# Fitting a minibinder to a GIY-YIG domain

How do you bind a surface that water already suits so well? This site, on a GIY-YIG catalytic domain-containing protein from Mycobacteriaceae, mixes arginines and lysines with serines, threonines and a few greasy side chains. Any polar group that a binder buries gives up water and needs a new partner.

The target sequence: MDAVARVLAGLSAARSQLADLNAPAAPGVYAFFLRDPGALPGLDESADGIVYIGLSTNLAQRDVDTHFRAGQSGFSTLRRTLGALLIADLGLQPRPRGFGASDSNYRSYRFDEAGEERRSAWMRGHLDVAVQPVADPKQLERALVAIARPPLNLTLWANPDAAAIKAARKACVAAARAAENR

The starting minibinder, 67 residues long: QLTLKELKDIAKEYVSDEDDLAIAVEILEKGEKRYGPDDPRYQRVAKAILSGDEHEFKLAYDEIFQN

Predicted structure:
Amino acid sequence: MDAVARVLAGLSAARSQLADLNAPAAPGVYAFFLRDPGALPGLDESADGIVYIGLSTNLAQRDVDTHFRAGQSGFSTLRRTLGALLIADLGLQPRPRGFGASDSNYRSYRFDEAGEERRSAWMRGHLDVAVQPVADPKQLERALVAIARPPLNLTLWANPDAAAIKAARKACVAAARAAENR
Amino acid sequence: QLTLKELKDIAKEYVSDEDDLAIAVEILEKGEKRYGPDDPRYQRVAKAILSGDEHEFKLAYDEIFQN
Repeated sequence: MDAVARVLAGLSAARSQLADLNAPAAPGVYAFFLRDPGALPGLDESADGIVYIGLSTNLAQRDVDTHFRAGQSGFSTLRRTLGALLIADLGLQPRPRGFGASDSNYRSYRFDEAGEERRSAWMRGHLDVAVQPVADPKQLERALVAIARPPLNLTLWANPDAAAIKAARKACVAAARAAENR
Repeated sequence: QLTLKELKDIAKEYVSDEDDLAIAVEILEKGEKRYGPDDPRYQRVAKAILSGDEHEFKLAYDEIFQN
């Protein structure tokens, strides 16, 4: 088993709920796993349940924790993507992230406060997490994504659902812009 | 030190998400305009964009868009 495949197997073996995660203060990669097959509408699911791989310069830092927390600054690629996919199921209402008239305010959309709480509860109820410390997480992230082919990673592999997910996120950007104009 | 154009070109290689890349480019443009290319605050913003770390990206976003 090559080194990257060994890391992937180790992540799968170490998966836990966020509340049980004990991440070191070190750079590394993290992975999210879907606990229940079929919980993500309209997506091809991997056999191993991996749905997203990311990196952190400090695994003990709030990056992993932030993915599970509700709040005004829910700026996270994973949260934006999950929100776009779960709009109907969770009754989410896209909103501008903050202040100002720049396009970035809408590209980094958030949801209504109650919706942000429902999304965070969904993530705690459906996702497991694992981490792997490593000095150069960028290289490992790319290698893991290429092998694991996570459905919520829209780049670094030829994701067949990427166009549909991008369209769902663009609808959220448009809805966030429309909400400001009302 | 790297120019704004060089930073944008590097960001295209390291920031993989399309929306994050568009945000990163705007952060770099506004940051250079606000601080100038030699200011340590701009250098911190630029390094944060290129780290690939979402926490650092949020800090850079807040620096540029909330001030």

All structures and binding effects here come from computer prediction rather than laboratory measurement. Each trial alters the reference, meaning the best design so far, and is compared with it.

## 1. E26N

Binder Glu26, in helix 2, hydrogen-bonds to target Ser104. Would you expect E26N to destabilise the complex?

Yes, the complex is predicted to be far less stable, and the starting design remains the reference. The variant cannot be placed reliably on the target. Asparagine, shorter and uncharged, may be unable to reproduce glutamate's bond.

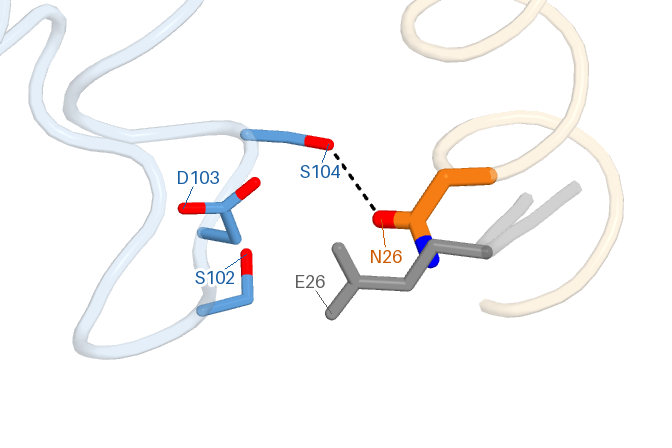
E26N beside target Ser102, Asp103 and Ser104, with the old side chain gray, the new one orange and target residues blue. In every panel, a dashed line is a polar contact in that particular model; some don't hold up in repeat predictions, and the text doesn't count them.

## 2. D17R and K58D

Binder Asp17, in a loop, forms a salt bridge with target Arg169, while Lys58 in helix 4 rests against target Phe75. Does reversing both charges strengthen binding?

No, predicted binding gets weaker, and both substitutions are dropped. The binding geometry becomes uncertain. Repulsion between the new arginine and target Arg169 is plausible, but either change could be responsible.

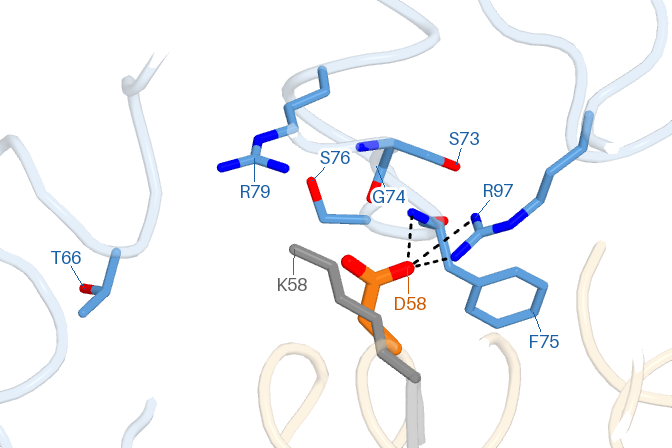
K58D with nearby target residues, including Gly74, Phe75 and Arg97.

## 3. A48N

Binder Ala48, in helix 3, has no lasting contact with the target. Does A48N help or harm binding?

It helps, according to the prediction, and joins the reference. Asn48 makes no lasting contact either, though binder Glu56 now hydrogen-bonds to target Thr57 and binder Tyr61 meets target Phe75. The effect may be indirect; the contacts do not show how it arises.

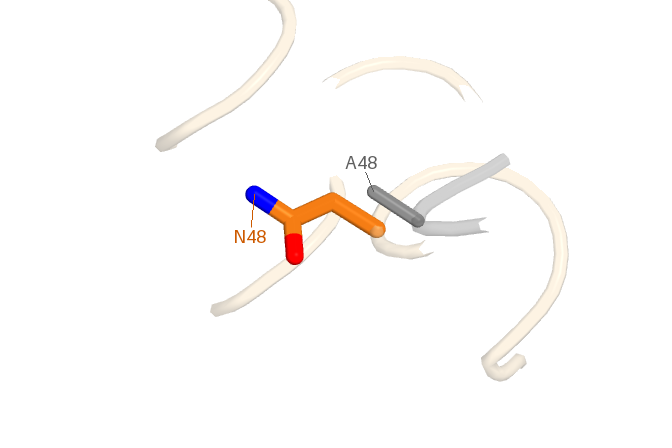
A48N, with no target residue near enough to draw.

## 4. E13Q

Binder Glu13, in helix 1, only grazes target Lys138. Would you expect E13Q to destabilise the complex?

No, modelled stability stays about the same, so the reference keeps glutamate. Gln13 makes a backbone hydrogen bond to target Arg142, and a few contacts appear elsewhere, without evident benefit.

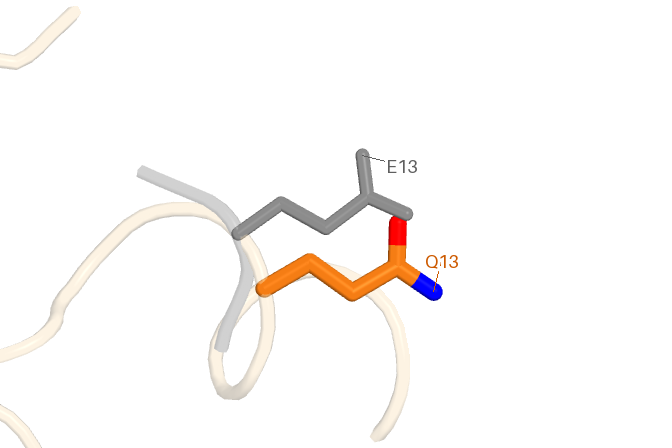
E13Q, with no target residue within drawing range.

## 5. F57L

Binder Phe57, in helix 4, lies against target Phe75. Does F57L strengthen binding?

Yes, predicted binding strengthens, and F57L is carried forward with A48N. Leucine keeps the same contact, while salt bridges form from binder Asp17 and Glu18 to target Arg80 and Lys166, respectively. Some other contacts are lost. A smaller hydrophobic side chain may let the binder settle more favourably.

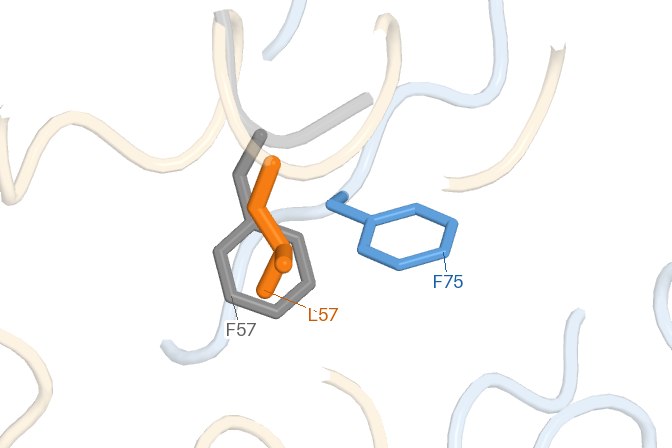
F57L next to target Phe75.

## 6. E26R

Binder Glu26 now hydrogen-bonds to target Ser102 and to both the side chain and backbone of target Ser104. Does E26R help or harm binding?

It harms predicted binding and is set aside. Arg26 merely brushes target Ser104. A carboxylate accepts hydrogen bonds from hydroxyls and backbone amides, a job that arginine, a donor, probably cannot take over.

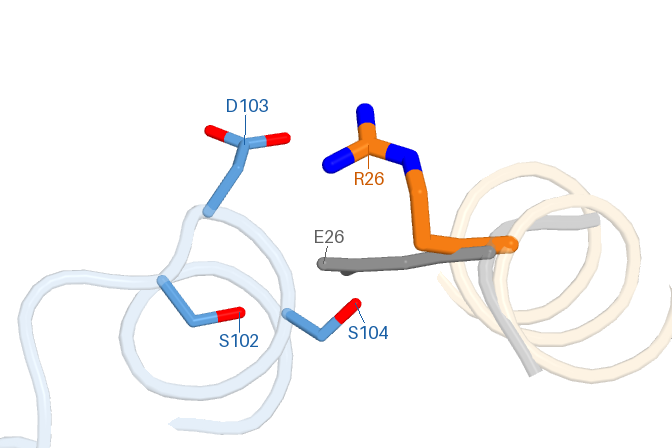
E26R alongside target Ser102, Asp103 and Ser104.

## 7. K58F

Binder Lys58 leans on target Gly74 and Phe75. Would you expect K58F to destabilise the complex?

No, computed stability is about the same, and lysine stays. The ring keeps both contacts and also reaches target Ser73. Lysine's hydrocarbon stem may already supply the packing that this loop can use.

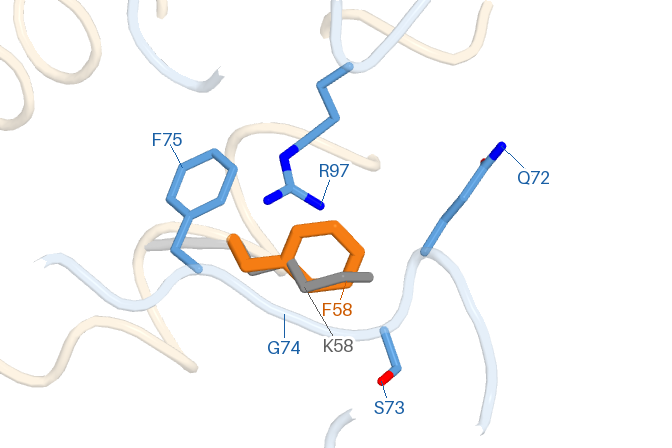
K58F with target Gln72, Ser73, Gly74, Phe75 and Arg97.

## 8. E26W

Binder Glu26 holds target Ser102 and Ser104 through hydrogen bonds. Does the bulky substitution E26W strengthen binding?

No, binding is predicted to be far weaker, so glutamate remains. Tryptophan lies against target Ser102, Ser104 and Asn105, but this position's hydrogen bonds are gone, and binder Ile23 loses touch with target Ser104. Together with asparagine and arginine, it suggests that the serines need a well-placed carboxylate, for which bulk is no replacement.

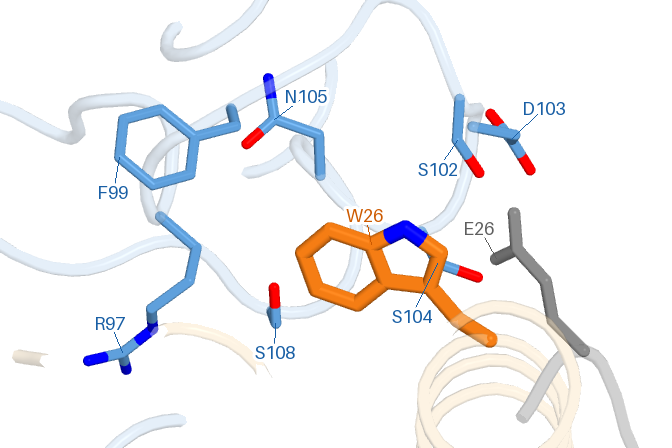
E26W among target residues including Ser102, Ser104 and Asn105.

## 9. E13Y and D53F

Binder Glu13 makes a backbone hydrogen bond to target Arg142. Asp53, in a binder loop, sits against target Ser56 and Thr57, bonding to the threonine's side chain and backbone. Do E13Y and D53F together help or harm binding?

They harm it greatly in the prediction, and neither is kept. The binder shifts: its Tyr13 meets target Lys138, its Phe53 hardly reaches target Arg62, and its Glu54 loses contacts with target Thr77. Removing aspartate's hydrogen bonds is a likely cause, although the pair leaves this unresolved.

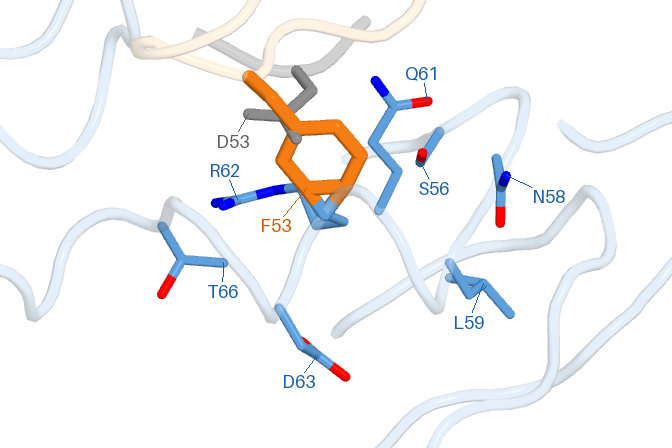
D53F, with the old binder overlaid on the new pose, near target residues including Ser56, Arg62 and Asp63.

## 10. S51M and E54Y

Binder Ser51, in helix 3, skims target Leu55 and Thr57. Binder Glu54, in helix 4, lies along target Phe75, Ser76 and Thr77, bonding to that threonine's side chain and backbone. Would you expect S51M with E54Y to destabilise the complex?

Yes, the predicted loss of stability is large, and the reference stands. Met51 contacts target Thr57, and Tyr54 still hydrogen-bonds to target Thr77, but glutamate's packing and its bond to the target backbone disappear. That loss, or crowding by either larger residue, could explain the result.

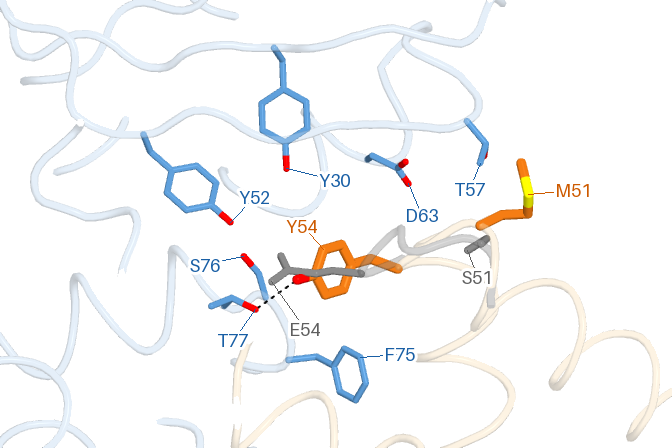
E54Y and S51M with target residues including Thr57, Phe75, Ser76 and Thr77.

## 11. S16K

Binder Ser16, in a loop, touches target Leu156. Does S16K strengthen binding?

No, predicted binding stays about the same, and serine is retained. Lysine preserves the contact and adds a salt bridge to target Glu141, while binder Tyr14 loses its backbone bond to target Lys138. The gain and loss may cancel.

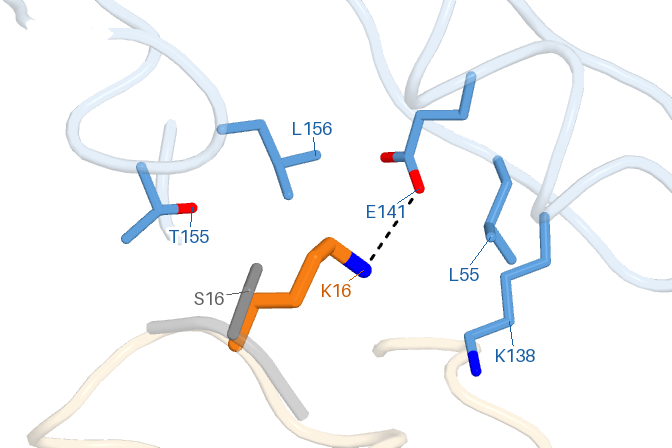
S16K near target residues including Lys138, Glu141 and Leu156.

## 12. S16D and H55A

Binder Ser16 rests on target Leu156, and His55 in binder helix 4 makes only glancing contact with target Arg62. Do S16D and H55A help or harm binding?

Neither, really: the prediction hardly moves, and the reference is unchanged. Asp16 forms salt bridges with target Lys138 and Arg142 but also approaches target Glu141, so repulsion may offset attraction. Ala55 has no persistent partner.

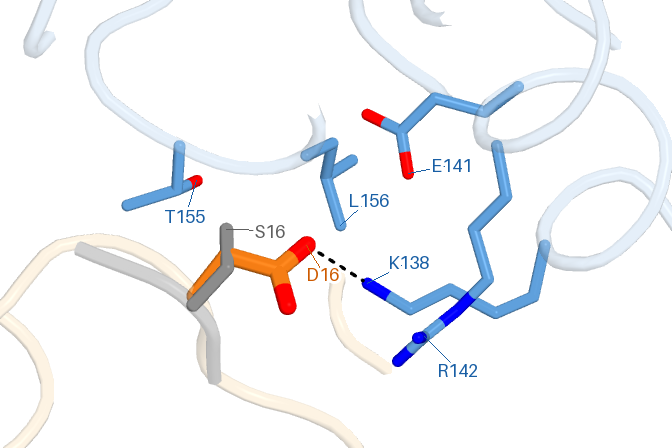
S16D amid target Lys138, Glu141, Arg142, Thr155 and Leu156.

## 13. Y14M and F65I

Binder Tyr14, in helix 1, makes a backbone hydrogen bond to target Lys138. Binder Phe65, in helix 4, covers target Ser102 and Ser104. Would you expect Y14M with F65I to destabilise the complex?

No, the complex is predicted to be more stable, and both enter the reference. Met14 keeps the backbone bond and also nestles against target Lys138. Ile65 makes only faint contact, but binder Tyr61 and Gln66 gain hydrogen bonds to the backbones of target Gly98 and Phe99, respectively. Better packing by methionine or a resettled helix 4 could be responsible, so neither substitution can take sole credit.

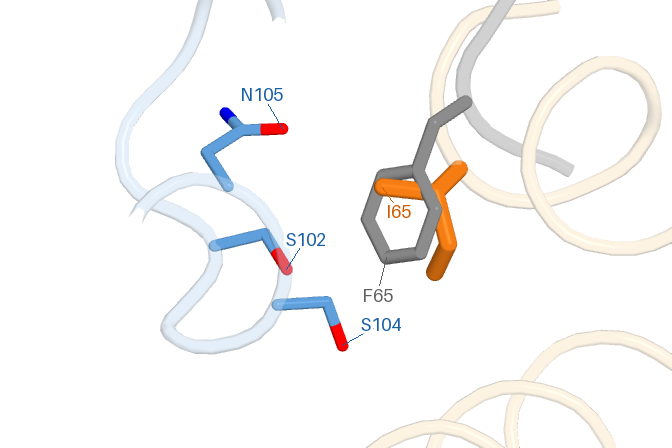
F65I beside target Ser102, Ser104 and Asn105.

## 14. Q66S

Binder Gln66, at the end of helix 4, contacts target Gly98 and Phe99 and hydrogen-bonds to target Asn105 and the Phe99 backbone. Does Q66S strengthen binding?

No, modelled binding is about the same, and glutamine stays. Serine keeps none of those contacts, and binder Tyr61 loses its bond to target Gly98. These bonds may be worth little more than the bonds to water that they replace.

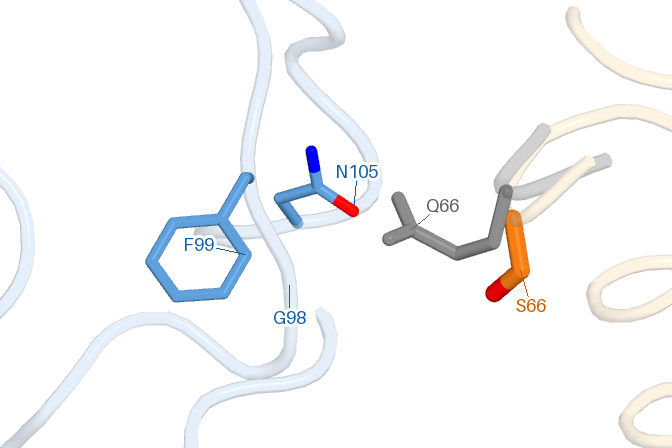
Q66S with target Gly98, Phe99 and Asn105.

## 15. E13Q

In the present reference, binder Glu13 still makes its backbone hydrogen bond to target Arg142. Does E13Q help or harm binding in this setting?

Neither, by the prediction, so it is not adopted. Glutamine makes the same bond, which presumably has no need of a charged side chain.

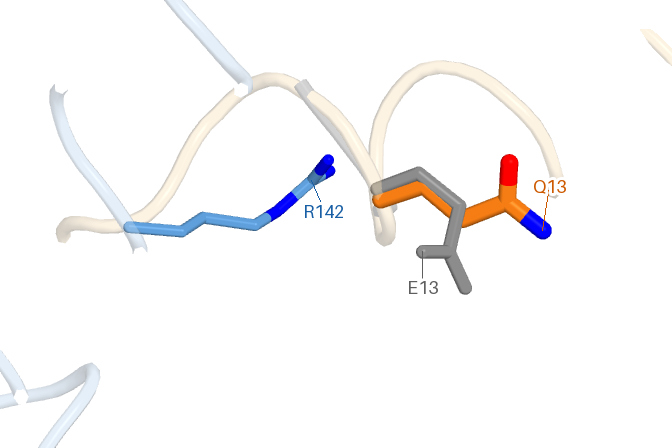
E13Q next to target Arg142.

## What this target wants from a binder

The best design is that of trial 13, carrying Y14M, A48N, F57L and F65I. It is predicted to bind far better than the starting design, with a confidently modelled interface.

Its sequence: QLTLKELKDIAKEMVSDEDDLAIAVEILEKGEKRYGPDDPRYQRVAKNILSGDEHELKLAYDEIIQN

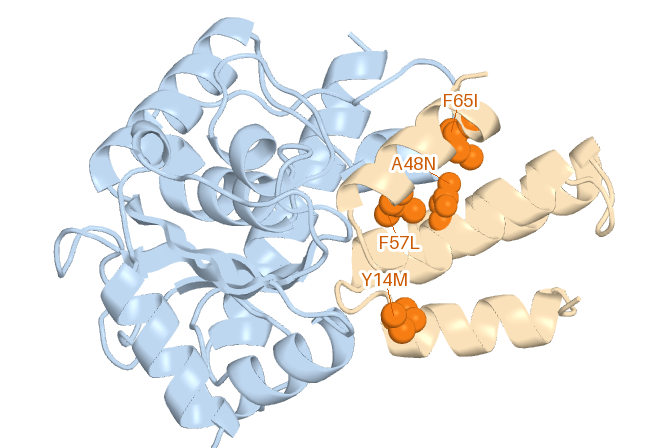
The final complex, with the target pale blue, the binder pale orange and side chains that differ from the start as orange spheres.

The predictions favour carboxylates placed to accept hydrogen bonds from the target's hydroxyls and backbone. The clearest case is binder Glu26, facing target Ser102 and Ser104, where asparagine, arginine and tryptophan all fare worse. Binder Asp53 and Glu54 appear to do similar work at target Thr57 and Thr77, though that evidence comes from paired substitutions.

The binder's acidic run from Asp17 to Asp20 pairs with target Arg80, Arg107, Lys166 and Arg169, while binder Ile23, Leu57, Lys58 and Tyr61 supply hydrocarbon surface around target Phe75. Most of these roles rest on modelled contacts alone. Leucine is favoured over phenylalanine at binder position 57, whereas lysine and phenylalanine serve about equally at 58. Binder Asn48 is also favoured, as are Met14 and Ile65 together.

The predictions argue against trading the hydrogen-bonding carboxylates for aromatic rings, or reversing the charges at binder positions 17 and 58 together. They give little reason to pursue extra salt bridges at position 16 or hydrogen bonds at 66, where contacts come and go with hardly any change in expected binding.